Shaping a minibinder for non-heme chloroperoxidase

How can a small protein cover a surface where oily side chains lie among charged and polar ones? This site on non-heme chloroperoxidase poses that problem: burying a nonpolar group is generally favorable, while taking water away from a charge has a cost.

Target sequence: MQPSISNSTLINGIHIYYEIYGSGFPLIMLHGGGSTIQSSFERIIPILANNHQIIAIESQAHGRTTDRNSPSSFSQDAEDVAQLMEHLKINKADILGFSNGATTALQLAINHPEIVNKLILGSPLAKRSGVADGFWEFMKNASLKNMPPQLKEAFLKVNPSEEGLLKMHDKDAARMLAFKDISDQELSSILAPSLIILAEQDVILQAHGMELNKLIPNSELAIVPGVHGEYFGEITTIGPDFKVENLQVPLIEKFLQ

Starting binder: DDDDDDDDEQYEEAAELVEELQDKGESDESIISILKTASIMGYFNKKEIYKKAEEVLKEGKKK

Backbone model:
Amino acid sequence: MQPSISNSTLINGIHIYYEIYGSGFPLIMLHGGGSTIQSSFERIIPILANNHQIIAIESQAHGRTTDRNSPSSFSQDAEDVAQLMEHLKINKADILGFSNGATTALQLAINHPEIVNKLILGSPLAKRSGVADGFWEFMKNASLKNMPPQLKEAFLKVNPSEEGLLKMHDKDAARMLAFKDISDQELSSILAPSLIILAEQDVILQAHGMELNKLIPNSELAIVPGVHGEYFGEITTIGPDFKVENLQVPLIEKFLQ
Amino acid sequence: DDDDDDDDEQYEEAAELVEELQDKGESDESIISILKTASIMGYFNKKEIYKKAEEVLKEGKKK
Repeated sequence: MQPSISNSTLINGIHIYYEIYGSGFPLIMLHGGGSTIQSSFERIIPILANNHQIIAIESQAHGRTTDRNSPSSFSQDAEDVAQLMEHLKINKADILGFSNGATTALQLAINHPEIVNKLILGSPLAKRSGVADGFWEFMKNASLKNMPPQLKEAFLKVNPSEEGLLKMHDKDAARMLAFKDISDQELSSILAPSLIILAEQDVILQAHGMELNKLIPNSELAIVPGVHGEYFGEITTIGPDFKVENLQVPLIEKFLQ
Repeated sequence: DDDDDDDDEQYEEAAELVEELQDKGESDESIISILKTASIMGYFNKKEIYKKAEEVLKEGKKK
């Protein structure tokens, strides 16, 4: 499916790339780490666009979005989303975030509650304790060499720059290693109705999902079959056995009604 | 055999990662946990790739 609009605009000192699909109430979609719009959402966007105006955004140093010399942060990514919404004259939207994009969605709802209608959080991390210790050892040993080929290929398809690919990888890894907990008070301030989705075999611990469900007052938790990102059809989860039914569209649409 | 070729490549990559982590001084427990994380993060298509790590670590301990 092709977007009706694809554009870049100057936001907070960088050129933010975004795509618009469908029509209706705006649904902003925020991709995961090491990702583009397509690597996270290509398989689910055509389905969701039937009932929503999709605004899919590439974050700082990802895909077609340029970089600034400052380190990446979830708070800055949230400010970039808020400013793009203002530029597009979107006063309020539903926000869907996957993994790193879900943490950005949390920051957006904390810092700009007036512009967030509902949240859909795919495998959100809010605290360092939200993942097993192996995750932090994995991040210490992260290298571009070991990055999934599908993610590297997706970046290079839209941005044929090995330097840009390395920069994206290194900024994402550094941001995760420097991760700071979002406080209980900040999480409890989120009044937007929220859907938390975890896979049964996720990097985010089920106990962390339950913690977020307790802290965010108007939240629901769904633990679904599969692995990290499979519920959105993330590119690394697509194999010979992929089925459209693996996408959690009915859950999402019921929540957004 | 054709189906096994893709699996063998990922198993070889996992074995190489295990050896790199051993060379860096990571404990066996940490290596298993790293491989589990890598699989869940989509670095390997085989969800049980950490079992290959167990095989490599066991082979290194045999006399």

All structures and outcomes here come from computation, and none has been checked in the laboratory. Residues numbered up to 63 are the binder's, and higher numbers are the target's. At the start, the binder's second helix lies against target F135, F138 and V203, while its first helix reaches N141 and K145. Each variant is compared with the reference, the best design so far.

What does I34D, in the second helix, do?

Result: It ranks worse. I34 rests against target E137 and F138, and with aspartate the model cannot place the binder reliably. The swap probably trades nonpolar contact for repulsion from E137.

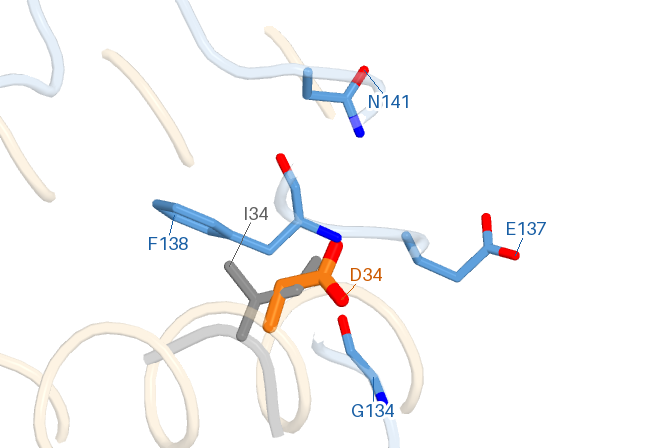
I34D, with the old side chain gray, the new one orange, and target residues including E137 and F138 blue. These views use one predicted model apiece and draw its polar contacts as dashes; the text goes by what most predictions agree on, which may be fewer bonds.

How does M41Y, further along that helix, fare?

Result: It underperforms in silico. Methionine nestles among target F135, F138 and V203, whereas tyrosine yields no dependable complex. A rigid ring with a polar tip may fit this oily cluster poorly.

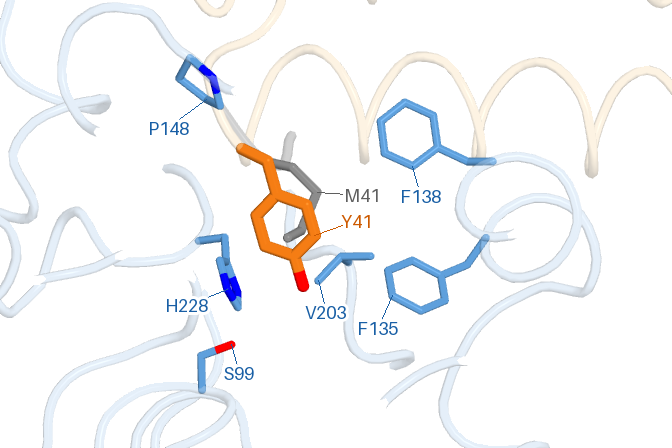
M41Y beside target F135, F138 and V203.

What about M41R?

Result: This swap is predicted to be harmful, and the binder's placement is again uncertain. Arginine is flexible like methionine, but its charge is presumably costly among nonpolar neighbors.

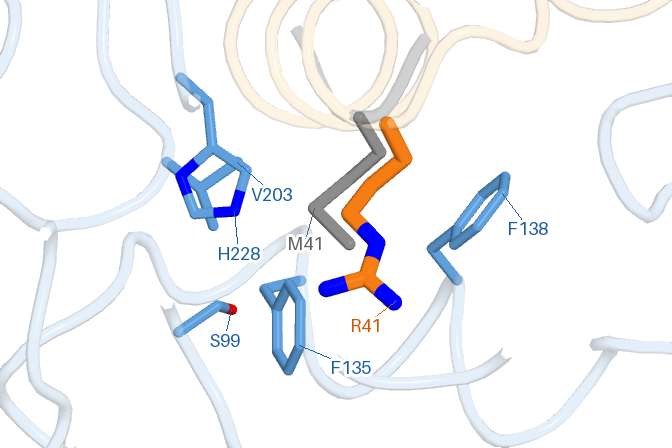
M41R with target F135, F138 and V203.

Does E20D, in the first helix, matter?

Result: It is predicted to be harmless, with no gain, so E20 stays. The shorter acid keeps the salt bridge to target K145.

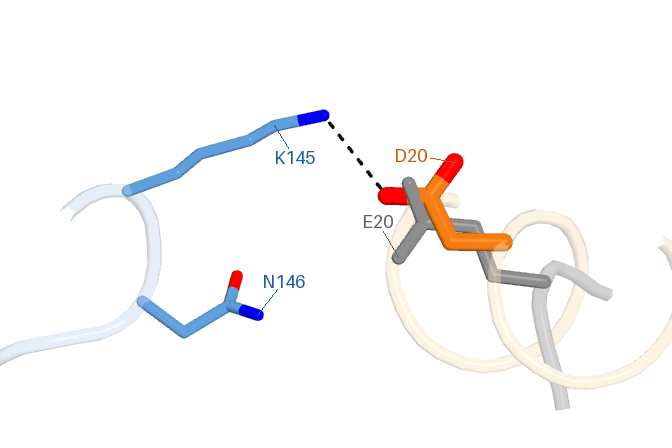
E20D near target K145 and N146.

What follows from S33K, in the second helix?

Result: It ranks better and becomes the reference. Serine hydrogen-bonds to the backbone of target G134, while lysine lies along D133 and G134 and forms a salt bridge with D133. A close approach between two acids, binder E26 and target E137, also disappears.

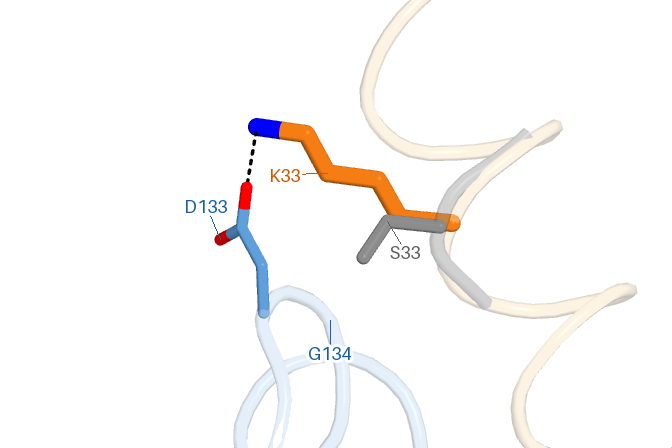
S33K beside target D133 and G134.

How does I34Y+K47R, spanning the second helix and the following loop, compare?

Result: The pair comes out behind in the prediction. Y34 keeps target F138, exchanges E137 for N141 and hydrogen-bonds to N146. R47 bonds to the backbone of T236, where lysine only grazes V227. These added bonds do not explain the decline, and neither swap can be singled out.

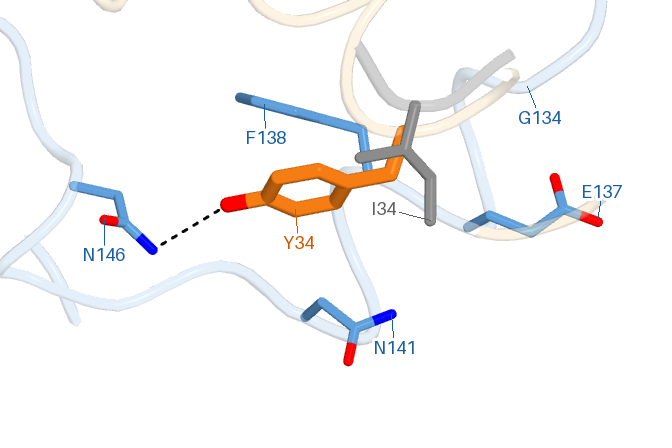
I34Y among target E137, F138, N141 and N146.

What happens with G42I, just past the second helix?

Result: It ranks far worse. Glycine only brushes target P148 and T236, and isoleucine leaves no trustworthy binding geometry. A bulky side chain branched near the backbone may crowd or strain this loop.

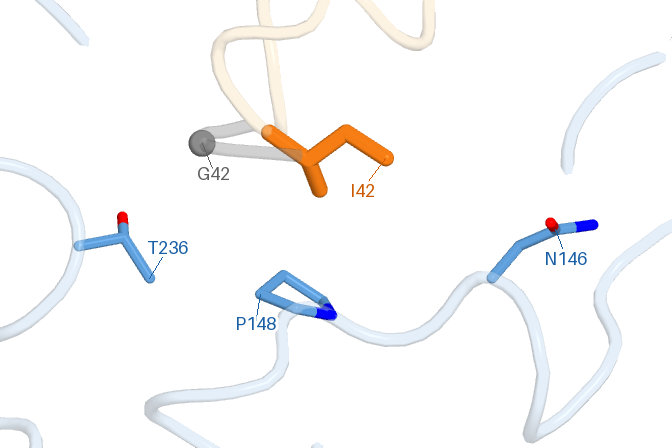
G42I near target P148 and T236.

Where does L21E+S30N, with a swap in each of the first two helices, land?

Result: By the model, it is less likely to bind. The contact of L21 with target N141 dwindles with glutamate, and N30 loses serine's faint touch on E137. Binder T37 gains a hydrogen bond to the D133 backbone, apparently too little to compensate.

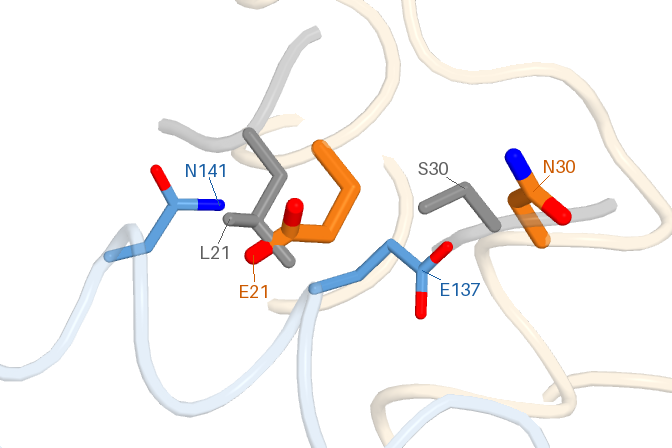
L21E+S30N with target E137 and N141.

What does K33Q change?

Result: It underperforms in silico, so lysine stays. Glutamine loses the salt bridge to target D133 and scarcely reaches G134, while binder E26 again nears E137. This suggests that the positive charge matters.

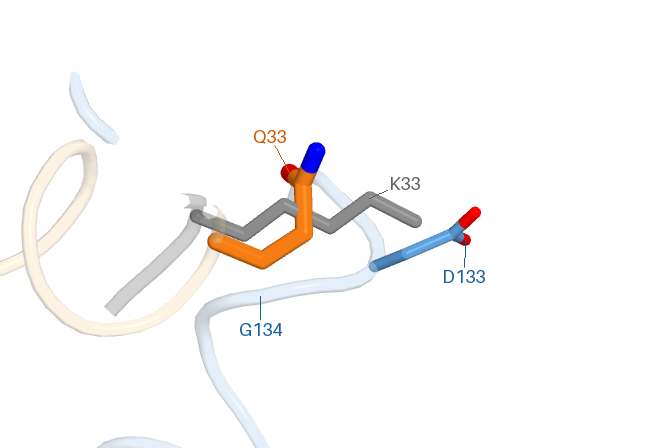
K33Q beside target D133 and G134.

How does M41Q turn out?

Result: It comes out far behind in the prediction. In the reference, M41 contacts target F138, V203 and H228, but with glutamine no convincing arrangement emerges. Since the two side chains are similar in size, polarity is the likely problem.

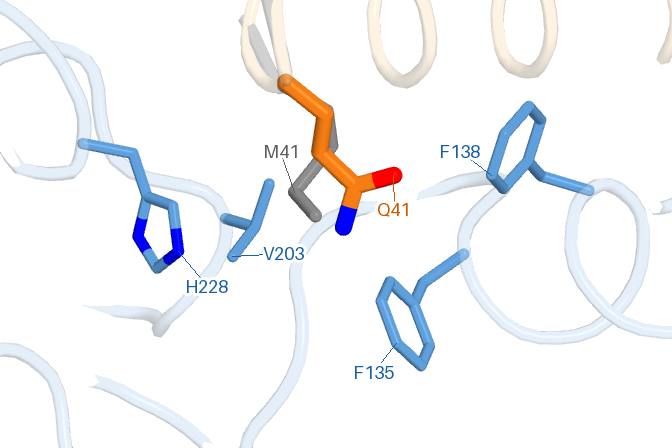
M41Q among target F138, V203 and H228.

What is the effect of I40L, in the second helix?

Result: It is predicted to be helpful and is carried forward. Leucine keeps isoleucine's contacts with target D202 and V203 and adds Q201. Binder T37 also gains contact with G134 and hydrogen bonds to the D133 and F135 backbones, so moving the side-chain branch may let the helix settle differently.

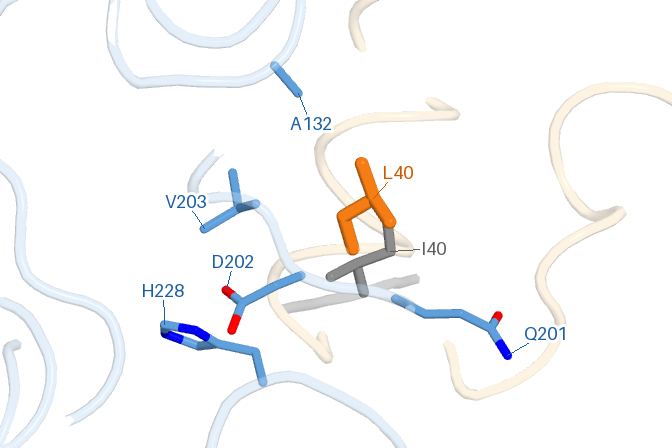
I40L with target Q201, D202 and V203.

What comes of L17W+T37V, in the first and second helices?

Result: This variant outperforms the reference in silico and replaces it. Tryptophan rests on target N146, which leucine hardly reaches. Valine gives up threonine's hydrogen bonds but stays against G134, F135 and F138, and binder E20 regains its salt bridge to K145. Either swap, or both, could supply the gain.

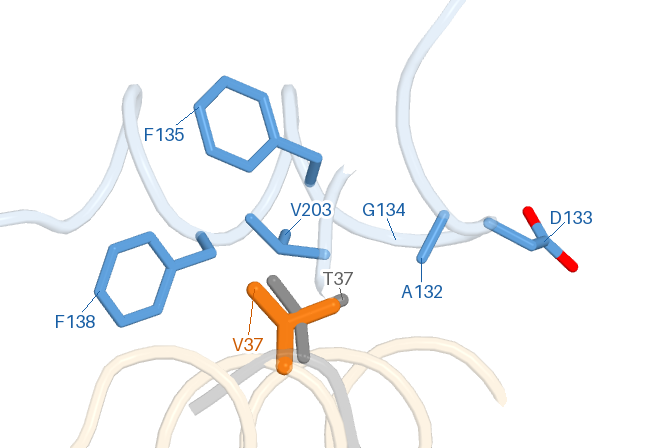
T37V beside target G134, F135 and F138.

How do the loop swaps G42N+Y43V fare?

Result: They rank about level with the reference and are not kept. Unlike glycine, N42 hydrogen-bonds to target T236 and the H228 backbone. V43 retains tyrosine's contacts with F138, N146 and P148 but loses M147, and binder L40 leaves D202. Gains and losses may cancel.

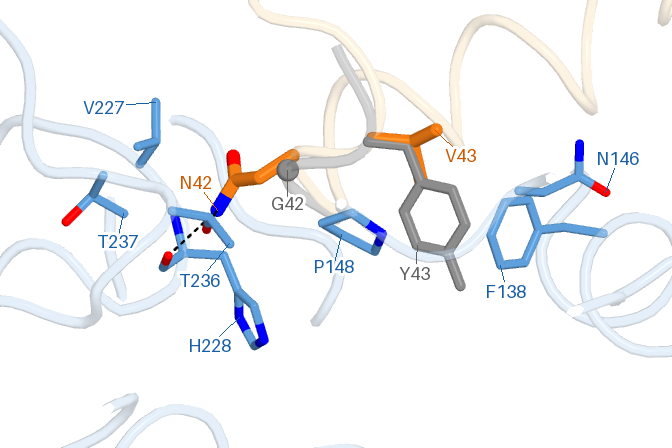
G42N+Y43V near target F138, P148, H228 and T236.

Does W17M make a difference?

Result: The prediction is essentially unchanged, and W17 remains. Methionine leans on target F138 instead of N146, binder E20 gains a hydrogen bond to N146, and K33 slips off G134. Tryptophan therefore seems replaceable here.

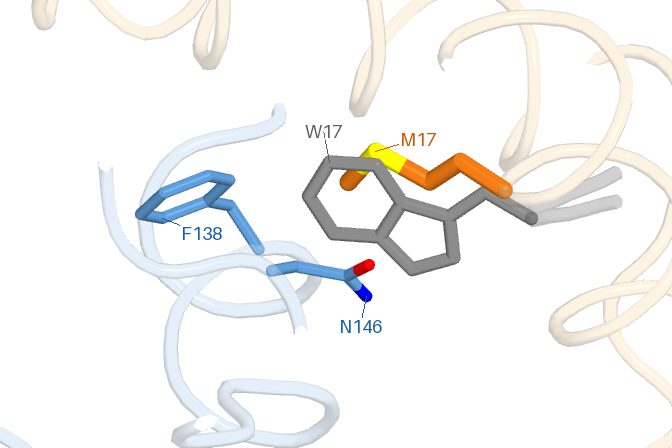
W17M with target F138 and N146.

What does A38Y+L40S, in the second helix, bring?

Result: By the model, it is far less likely to bind. Y38 meets target F138 as alanine does, but S40 loses leucine's hold on Q201, D202 and V203, forming a backbone-to-backbone hydrogen bond with H228. Binder M41 and Y43 shift toward T236, losing F135, N146 and M147 between them. Added bulk, lost nonpolar contact or both may displace the helix.

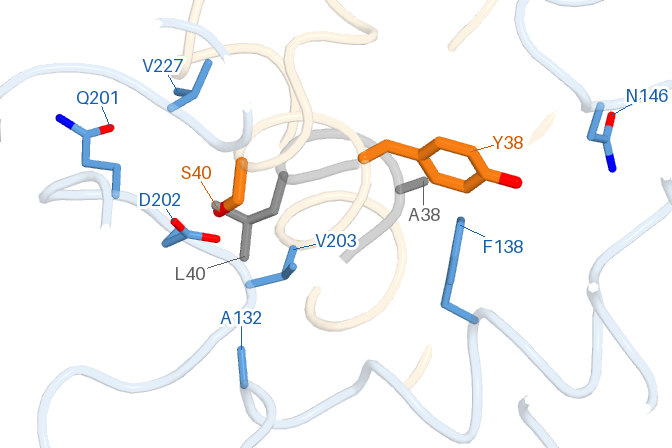
A38Y+L40S beside target F138, Q201, D202 and V203.

And E13R+K62R, in the first and third helices?

Result: The pair ranks about the same and is not adopted. R13 just skims target N146 and P149, where glutamate makes no lasting contact, and position 62 has no stable partner either way. Extra contacts from binder E20 and E26 bring no evident benefit.

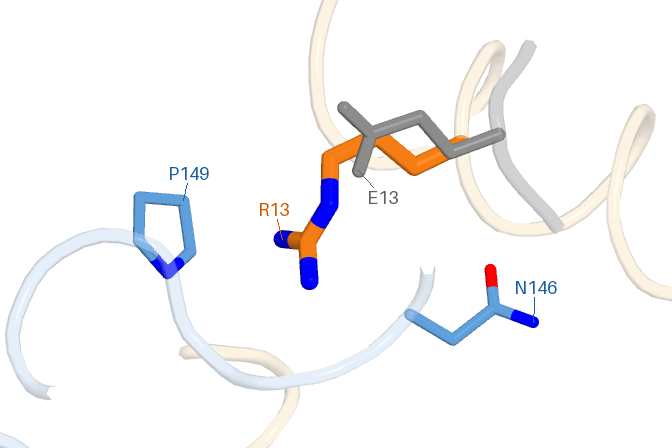
E13R near target N146 and P149.

The best design overall carries L17W+K33's original swap S33K+T37V+I40L, and it ranks far better than the start, with a confidently predicted interface.

Final binder: DDDDDDDDEQYEEAAEWVEELQDKGESDESIIKILKVASLMGYFNKKEIYKKAEEVLKEGKKK

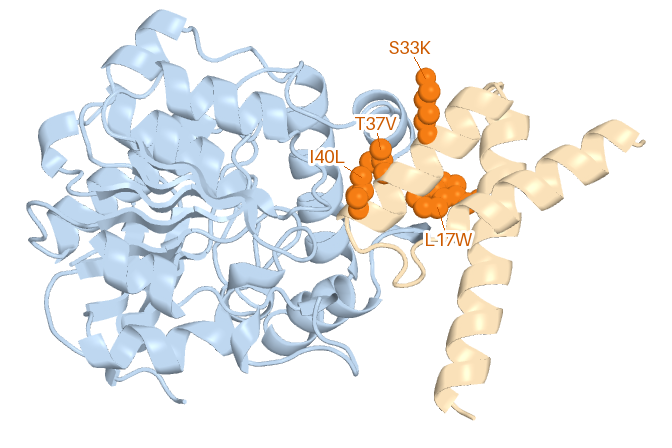
The final complex, with the target pale blue, the binder pale orange and the side chains changed from the start as orange spheres.

What, then, does this target want? The predictions favor a nonpolar face on the binder's second helix: I34, V37 and a small A38 against target F138, L40 against Q201, D202 and V203, and a flexible, oily M41 among F135, F138 and V203. Around that core, they favor a positive K33 opposite target D133. Either acid at binder position 20 pairs with K145, tryptophan or methionine serves at 17, L21 covers N141, and Y43 extends the contact to M147 and P148.

The predictions disfavor an acid at 34, an amide, arginine or tyrosine at 41, isoleucine at 42, and loss of the charge at 33. Paired swaps also counsel caution with bulk at 34 or 38 and with polar side chains at 21 or 40. Extra hydrogen bonds alone are a poor guide here, since several variants gain them and rank no better.